Designing a minibinder against an ArsR family regulator

The target is an ArsR family transcriptional regulator from Pseudobdellovibrionaceae.

Target sequence: MLAELVGSKTTEKCLIYLAGQGEAYPLEISKTFGISNTQVIRTLNKLEQADILVGQEVGRLRMYSLNSRWILAKELKAMLDKVLMMMPLEEQEKYFMKRKRPRKKNKVI

Starting binder sequence: SVSEEEKRELIELALEMMKQIPGFNESMAAYFVRALGEERGMSEEDIQEALRQFREAVEKLRQ

Structure prediction before any mutation:
Amino acid sequence: MLAELVGSKTTEKCLIYLAGQGEAYPLEISKTFGISNTQVIRTLNKLEQADILVGQEVGRLRMYSLNSRWILAKELKAMLDKVLMMMPLEEQEKYFMKRKRPRKKNKVI
Amino acid sequence: SVSEEEKRELIELALEMMKQIPGFNESMAAYFVRALGEERGMSEEDIQEALRQFREAVEKLRQ
Repeated sequence: MLAELVGSKTTEKCLIYLAGQGEAYPLEISKTFGISNTQVIRTLNKLEQADILVGQEVGRLRMYSLNSRWILAKELKAMLDKVLMMMPLEEQEKYFMKRKRPRKKNKVI
Repeated sequence: SVSEEEKRELIELALEMMKQIPGFNESMAAYFVRALGEERGMSEEDIQEALRQFREAVEKLRQ
């Protein structure tokens, strides 16, 4: 019972974050929401195994994104985008602002 | 009517989301019904009725 509630909140945050940011490493989600990295990784792996997400190895890390080829991907994206739009603007900055990996030369402020 | 078909489609999609997405519970599926209903331009009255029907469908599955 409690594990299901925690899992559902983690799933919601992972999905919304990925819809807003496009892609993410588990640690980004963990730091943003204060969820253990282990729990985030477990959730992302389950979603990937269900074909909801795709994972890509980048060096020693795994980057996740929504799988646009999943059968209900468009419906899921539409829902997540709407949830993002319904949030207070302050909250939207966690999900919508494009958090890129630090740029080395051509994108440093 | 078109409105009843729209409600049925939302409910079926929400139930399918609960079935296919690990950790996608009734609360998230209700967000799905509301969010997609608004995106499709449904009235608040129709969205509330769709939510009511969705909750009834979930309750029947638990029996």

All structures and binding outcomes here are computed predictions, untested by experiment.

Q: What does Ala35→Lys do in the binder's second helix?

A: It is predicted to be deleterious. Ala35 rests against the target's Met79 and Lys82, whereas the lysine variant cannot be placed reliably on the target. A long, positive side chain may crowd this spot and repel Lys82. The starting sequence remains the working design.

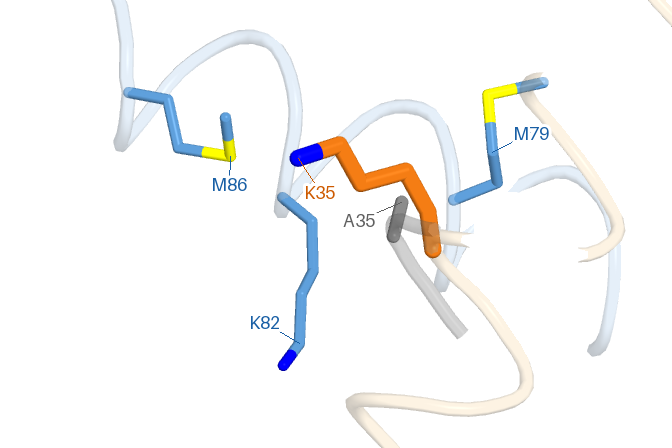
Ala35→Lys near the target's Met79, Lys82 and Met86, with the old side chain in gray, the new one in orange and target residues in blue. Throughout, dashed lines are the polar contacts of just the one model drawn; some don't hold up in repeat predictions, and the text doesn't count them.

Q: How does Gly23→Ser fare in the loop between the binder's first and second helices?

A: It is predicted to be neutral. Glycine only grazes the target's Ser8 and Thr11, and serine does likewise while also brushing Gly7. Elsewhere, the binder's Phe24 gains contact with target Leu15, but its Gln20 loses a hydrogen bond to target Trp70, changes that may offset each other. Gly23 stays.

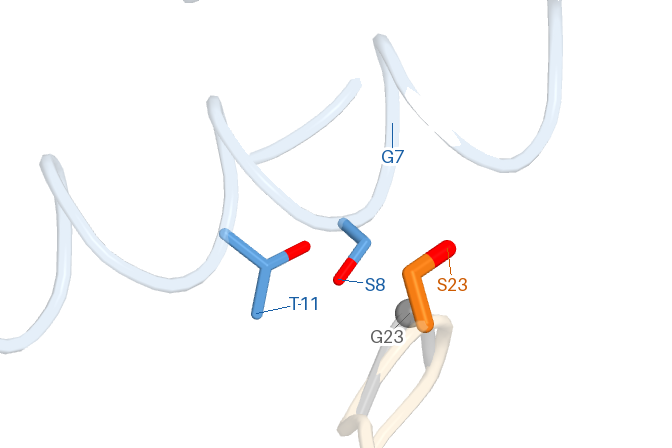
Gly23→Ser beside the target's Gly7, Ser8 and Thr11.

Q: What about Leu13→Phe in the first helix?

A: This variant is predicted to bind more weakly. Leu13 lies just within reach of the target's Leu72 and Glu75, and with phenylalanine the binding arrangement becomes uncertain. A broad, rigid ring may be the wrong shape for this gap, so leucine is retained.

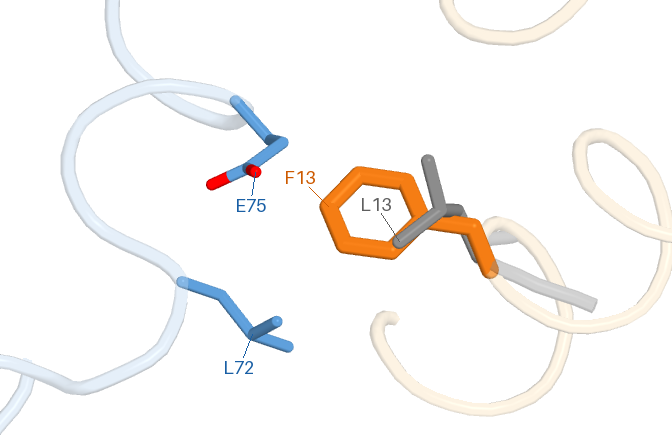
Leu13→Phe with the target's Leu72 and Glu75.

Q: What happens when Tyr31→Phe and Phe32→Glu are made together in the second helix?

A: The pair is predicted to diminish binding greatly. Tyr31 has only a glancing contact with the target's Met79, while Phe32 lies against both Met79 and Glu75. The variant yields no dependable model of the complex. A carboxylate beside a nonpolar methionine and another acid is a plausible cause, although the effects of the two mutations cannot be separated. Neither is kept.

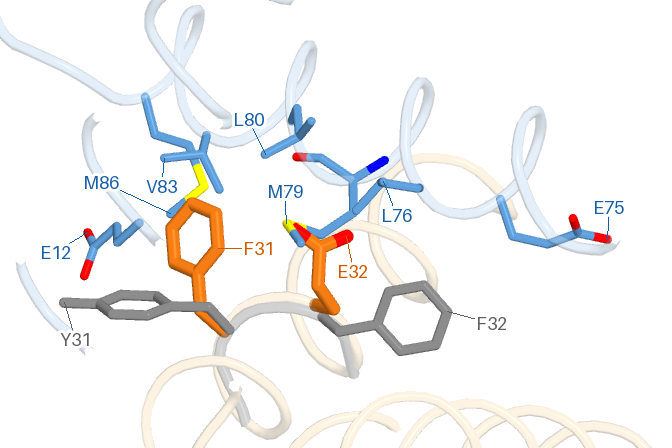
Tyr31→Phe and Phe32→Glu laid onto the earlier design's pose, among target residues including Glu75, Met79 and Val83.

Q: How does the loop respond to Pro22→Asn?

A: The mutation is predicted to be strongly deleterious. Pro22 sits against the target's Lys46 and Ala50, and the asparagine variant has no trustworthy position on the target. Proline supplies a compact nonpolar ring and also restrains the backbone, so both the contact and the loop's shape may suffer without it. The working design keeps Pro22.

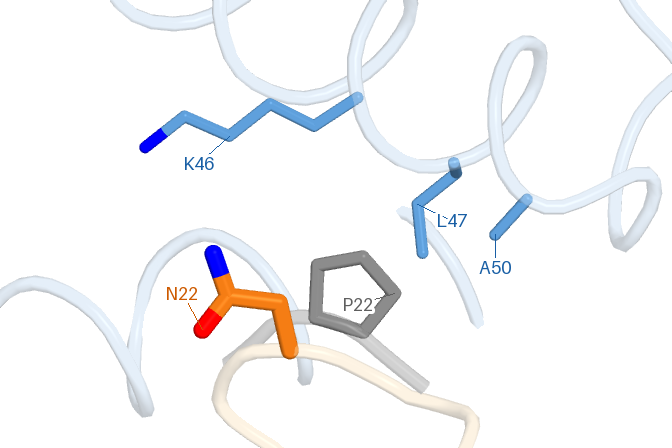
Pro22→Asn near the target's Lys46, Leu47 and Ala50.

Q: Back at loop position 23, what is the effect of Gly23→Gln?

A: It is predicted to diminish binding. Glycine's light touch on the target's Ser8 and Thr11 gives way to a complex too uncertain to interpret. Since serine is tolerated here, the likelier difficulty is glutamine's size rather than a strict need for glycine. The variant is set aside.

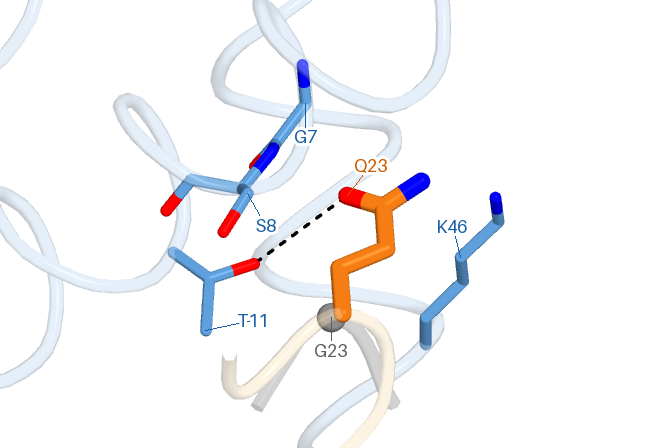
Gly23→Gln with the target's Gly7, Ser8, Thr11 and Lys46.

Q: What comes of Tyr31→Met in the second helix?

A: The variant is predicted to bind more tightly. Where tyrosine merely skims the target's Met79, methionine settles against Val83. Its flexible, unbranched side chain probably adapts to this nonpolar surface more readily than the aromatic ring does. Met31 enters the working design.

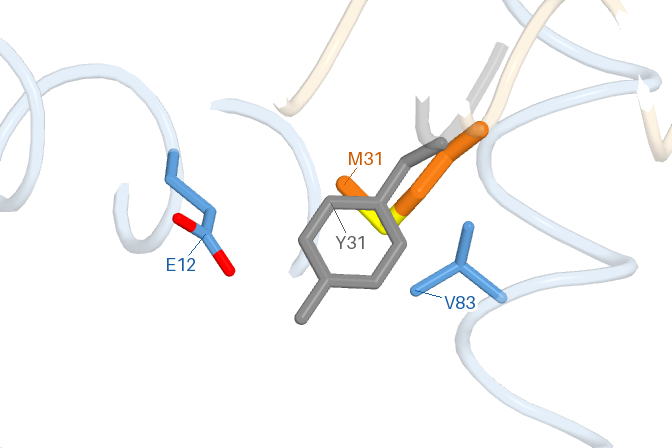
Tyr31→Met near the target's Glu12 and Val83.

Q: One helical turn along, what does Ala35→Asp do?

A: It is predicted to be deleterious. Aspartate preserves alanine's contacts with the target's Met79 and Lys82 and adds a salt bridge to that lysine. However, the binder's Met17 loses contact with target Glu75, and its Gln20 no longer lies snugly against target Trp70. The new ion pair apparently does not repay those losses. With either charge disfavored, this position seems better suited to a small, uncharged side chain, and Ala35 stays.

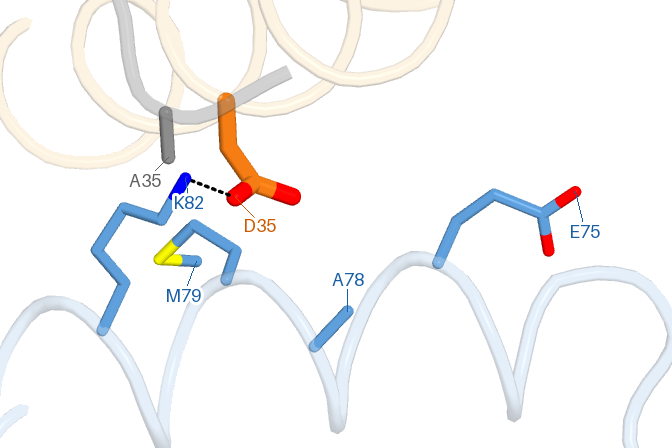
Ala35→Asp with the target's Glu75, Ala78, Met79 and Lys82.

Q: What follows from Asn25→Ser in the loop?

A: This mutation is predicted to boost binding. In the working design Asn25 simply leans on the target's Ser8, whereas serine forms a hydrogen bond with it. The neighboring binder residue, Phe24, also comes into contact with target Leu15. The shorter polar side chain may let the loop seat itself more closely. Ser25 is carried forward alongside Met31.

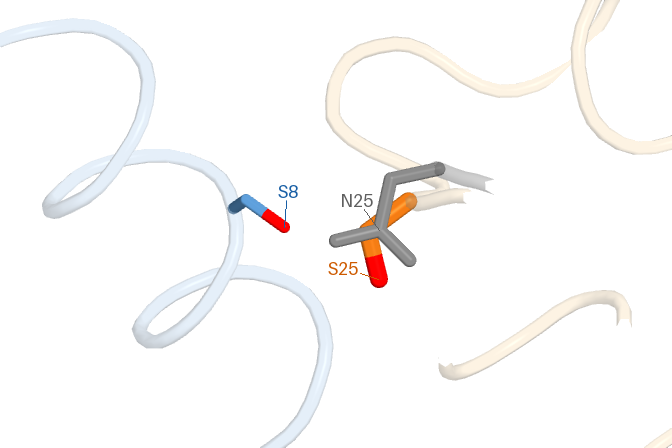
Asn25→Ser beside the target's Ser8.

Q: How do Glu16→Gln in the first helix and Pro22→Ala in the loop fare together?

A: This variant is predicted to bind far more weakly. Before the change, binder Glu16 rests on the target's Leu72, while Pro22 meets Lys46 and Ala50 and makes a backbone hydrogen bond to Thr11. Afterward, no reliable placement emerges. The earlier asparagine result casts suspicion on the loss of proline, but Glu16→Gln may contribute too. Both mutations are dropped.

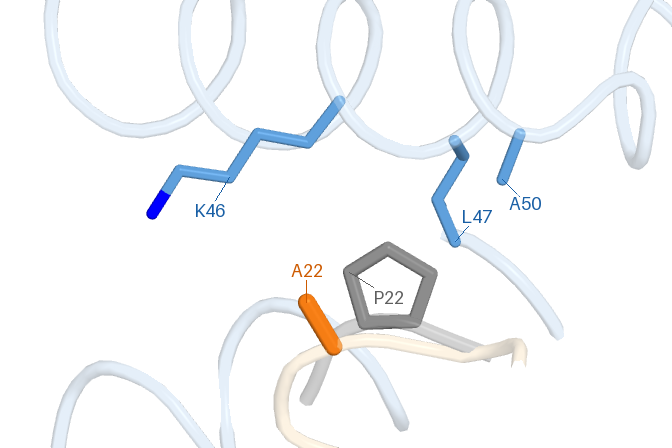
Pro22→Ala near the target's Lys46, Leu47 and Ala50.

Q: What does Phe32→Tyr do in the second helix?

A: It is predicted to be strongly deleterious. Phenylalanine lies against the target's Glu75 and Met79, and adding just a hydroxyl leaves the modelled complex in doubt. That group may lack room, or may be buried near Met79 without a hydrogen-bonding partner. The working design is unchanged.

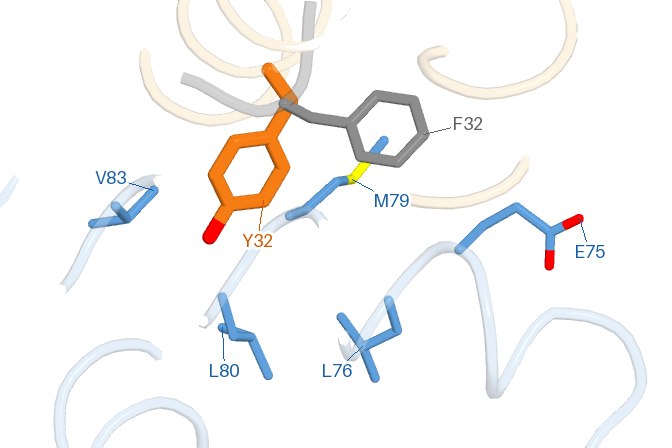
Phe32→Tyr among the target's Glu75, Leu76, Met79, Leu80 and Val83.

Q: Next door, what is the effect of Met31→Leu?

A: Leucine is predicted to diminish binding. It keeps methionine's contact with the target's Val83 and reaches Leu5 as well. The binder's Leu13 gains contact with target Glu75, its Met28 meets target Ile16, and its Ser25 switches hydrogen-bonding partner from target Ser8 to Glu12. Against this, binder Phe32 loses target Glu75 and binder Ala35 loses target Met79. The branched side chain may shift how the helix sits, though these mixed changes do not clearly explain the result. Met31 stays.

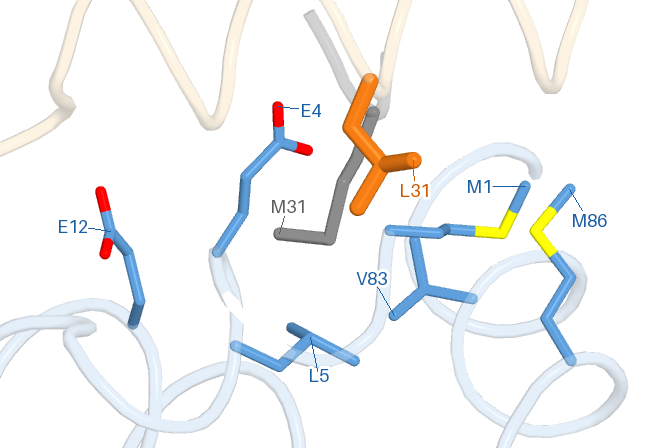
Met31→Leu with target residues including Leu5, Glu12, Val83 and Met86.

Q: How does Phe32→Lys fare in the same helix?

A: Binding is predicted to be greatly diminished. Phenylalanine's contacts with the target's Glu75 and Met79 are replaced by no credible arrangement, even though lysine could in principle pair with the glutamate. Taken with the tyrosine and glutamate variants, this suggests that polar groups are unwelcome on this part of the target. Lysine is not adopted.

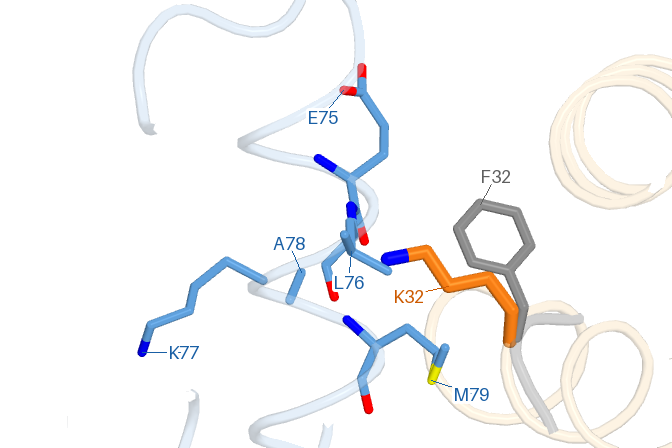
Phe32→Lys laid onto the earlier design's pose, near the target's Glu75, Leu76, Lys77, Ala78 and Met79.

Q: Returning to the first helix, what comes of Leu13→Met?

A: It is predicted to be beneficial. Leucine's faint contacts with the target's Leu72 and Glu75 become firm ones with methionine, although the binder's Met17 loses contact with target Trp70. Given the phenylalanine result, the gain probably comes from slender, flexible reach rather than bulk. Met13 joins the working design.

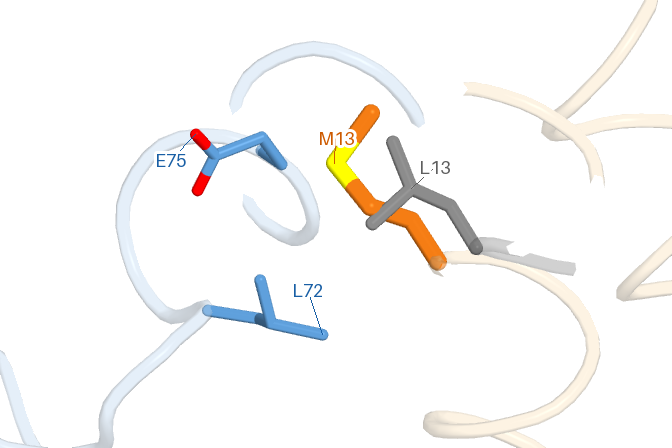
Leu13→Met with the target's Leu72 and Glu75.

Q: What does Leu36→Phe do in the second helix?

A: The variant is predicted to bind more weakly. Leucine contacts the target's Met79, and the ring extends this to Glu75 and Ala78. Meanwhile, binder Met13 loses target Glu75 and binder Ala35 loses target Met79. The larger side chain seems to gain its contacts at its neighbors' expense, so Leu36 is retained.

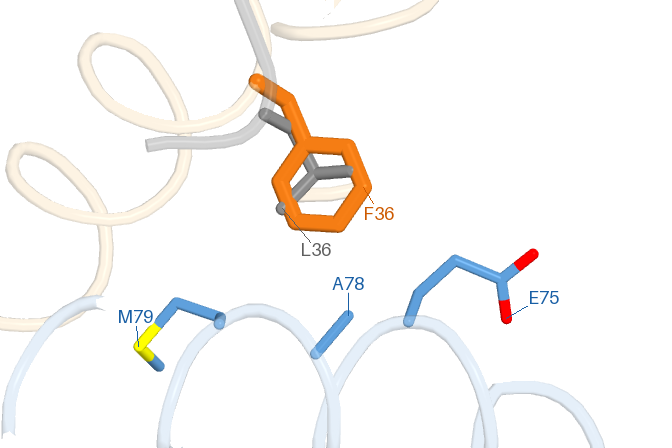
Leu36→Phe beside the target's Glu75, Ala78 and Met79.

Q: Farther along that helix, what about Glu39→Gln?

A: The change is predicted to be neutral. Glu39 only brushes the target's Ala78 and Lys82, and glutamine brushes Ala78 alone, while the binder's Glu38 picks up a salt bridge to Lys82. Position 39 appears too peripheral for its charge to matter much. The working design keeps Glu39.

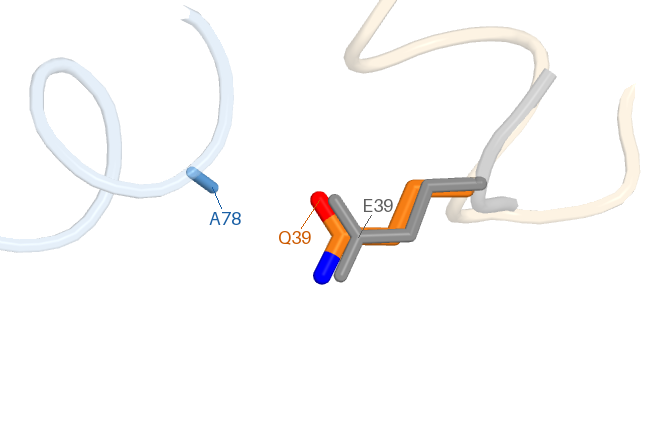
Glu39→Gln near the target's Ala78.

Q: What happens with Ser27→Arg and Phe32→Ala, both in the second helix?

A: Together they are predicted to boost binding. Ser27 has no consistent contact with the target, whereas arginine forms a salt bridge with Glu12, despite lying near the like-charged Lys9. Ala32 gives up phenylalanine's contact with target Glu75 but still meets Met79. The binder's Met28 now reaches Met79 too, while its Met17 loses target Leu72.

The salt bridge and the repacking around Met79 may each help, and neither mutation can be credited alone. In this combination, at least, position 32 needs no aromatic ring, and alanine fits the idea that it should stay nonpolar. Both mutations enter the working design.

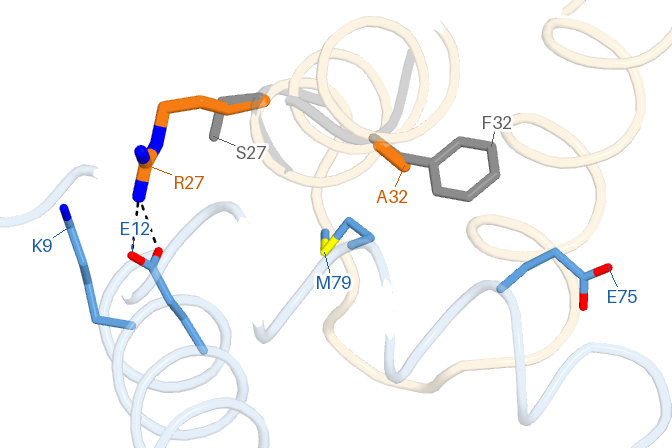
Ser27→Arg and Phe32→Ala with the target's Lys9, Glu12, Glu75 and Met79.

Q: What is the effect of Glu38→Arg in the second helix?

A: It is predicted to be deleterious. In the working design Glu38 forms a salt bridge with the target's Lys82, whereas arginine only grazes Met86. Reversing the charge removes the attraction and may introduce repulsion, which would account for the result. Glu38 stays.

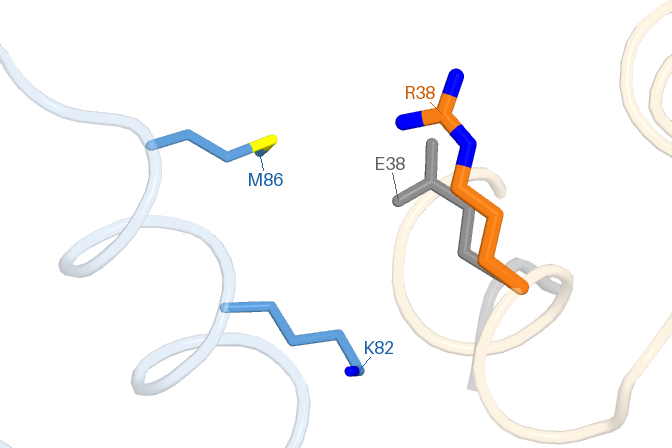
Glu38→Arg near the target's Lys82 and Met86.

Q: How do Phe24→Met in the loop and Leu36→Ile in the second helix fare together?

A: The pair is predicted to be neutral. Phe24 sits firmly against the target's Leu15 and Met79, while methionine touches these and Leu76 only lightly. Leu36 now rests on target Glu75, and isoleucine does the same. Elsewhere, binder Ser25 gains a hydrogen bond to target Glu12 and binder Met31 gains contact with target Met79, perhaps making up for the looser fit at position 24. Neither mutation is kept.

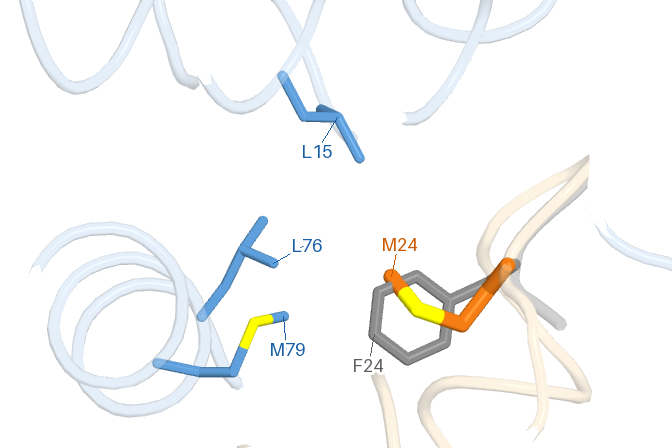
Phe24→Met among the target's Leu15, Leu76 and Met79.

The best design overall therefore carries Leu13→Met, Asn25→Ser, Ser27→Arg, Tyr31→Met and Phe32→Ala. It is predicted to bind far more tightly than the starting design, and its interface is modelled with confidence.

Final binder sequence: SVSEEEKRELIEMALEMMKQIPGFSERMAAMAVRALGEERGMSEEDIQEALRQFREAVEKLRQ

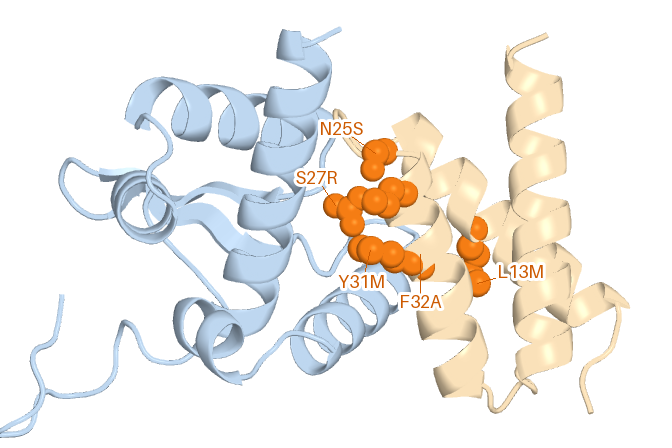
The whole final complex, with the target in pale blue, the binder in pale orange and the side chains that differ from the start as orange spheres.

What this target wants, according to the predictions, is a largely nonpolar surface supported by well-placed polar contacts. Target Met79 is central, meeting the binder's Phe24, Met28, Ala32 and Ala35. Flexible methionines are favored at binder position 13, against target Leu72 and Glu75, and at position 31, against target Val83. Binder Met17, Gln20 and Ile21, which no variant alters, cover the target's Ile52, Trp70, Glu75 and Leu76.

In the loop, the predictions favor proline at 22, against target Lys46 and Ala50, and a small residue at 23. Serine is preferred to asparagine at 25, although in the final model it is Gly23's backbone that hydrogen-bonds to target Ser8. They also favor an acid at binder position 38 for target Lys82, and arginine at 27 for target Glu12, the latter tested only together with Ala32.

The predictions weigh against replacing Pro22, placing phenylalanine at 13 or 36, putting polar or charged groups at 32, adding either charge at 35, and reversing the charge at 38. An added contact or salt bridge is best judged by what happens to the rest of the interface.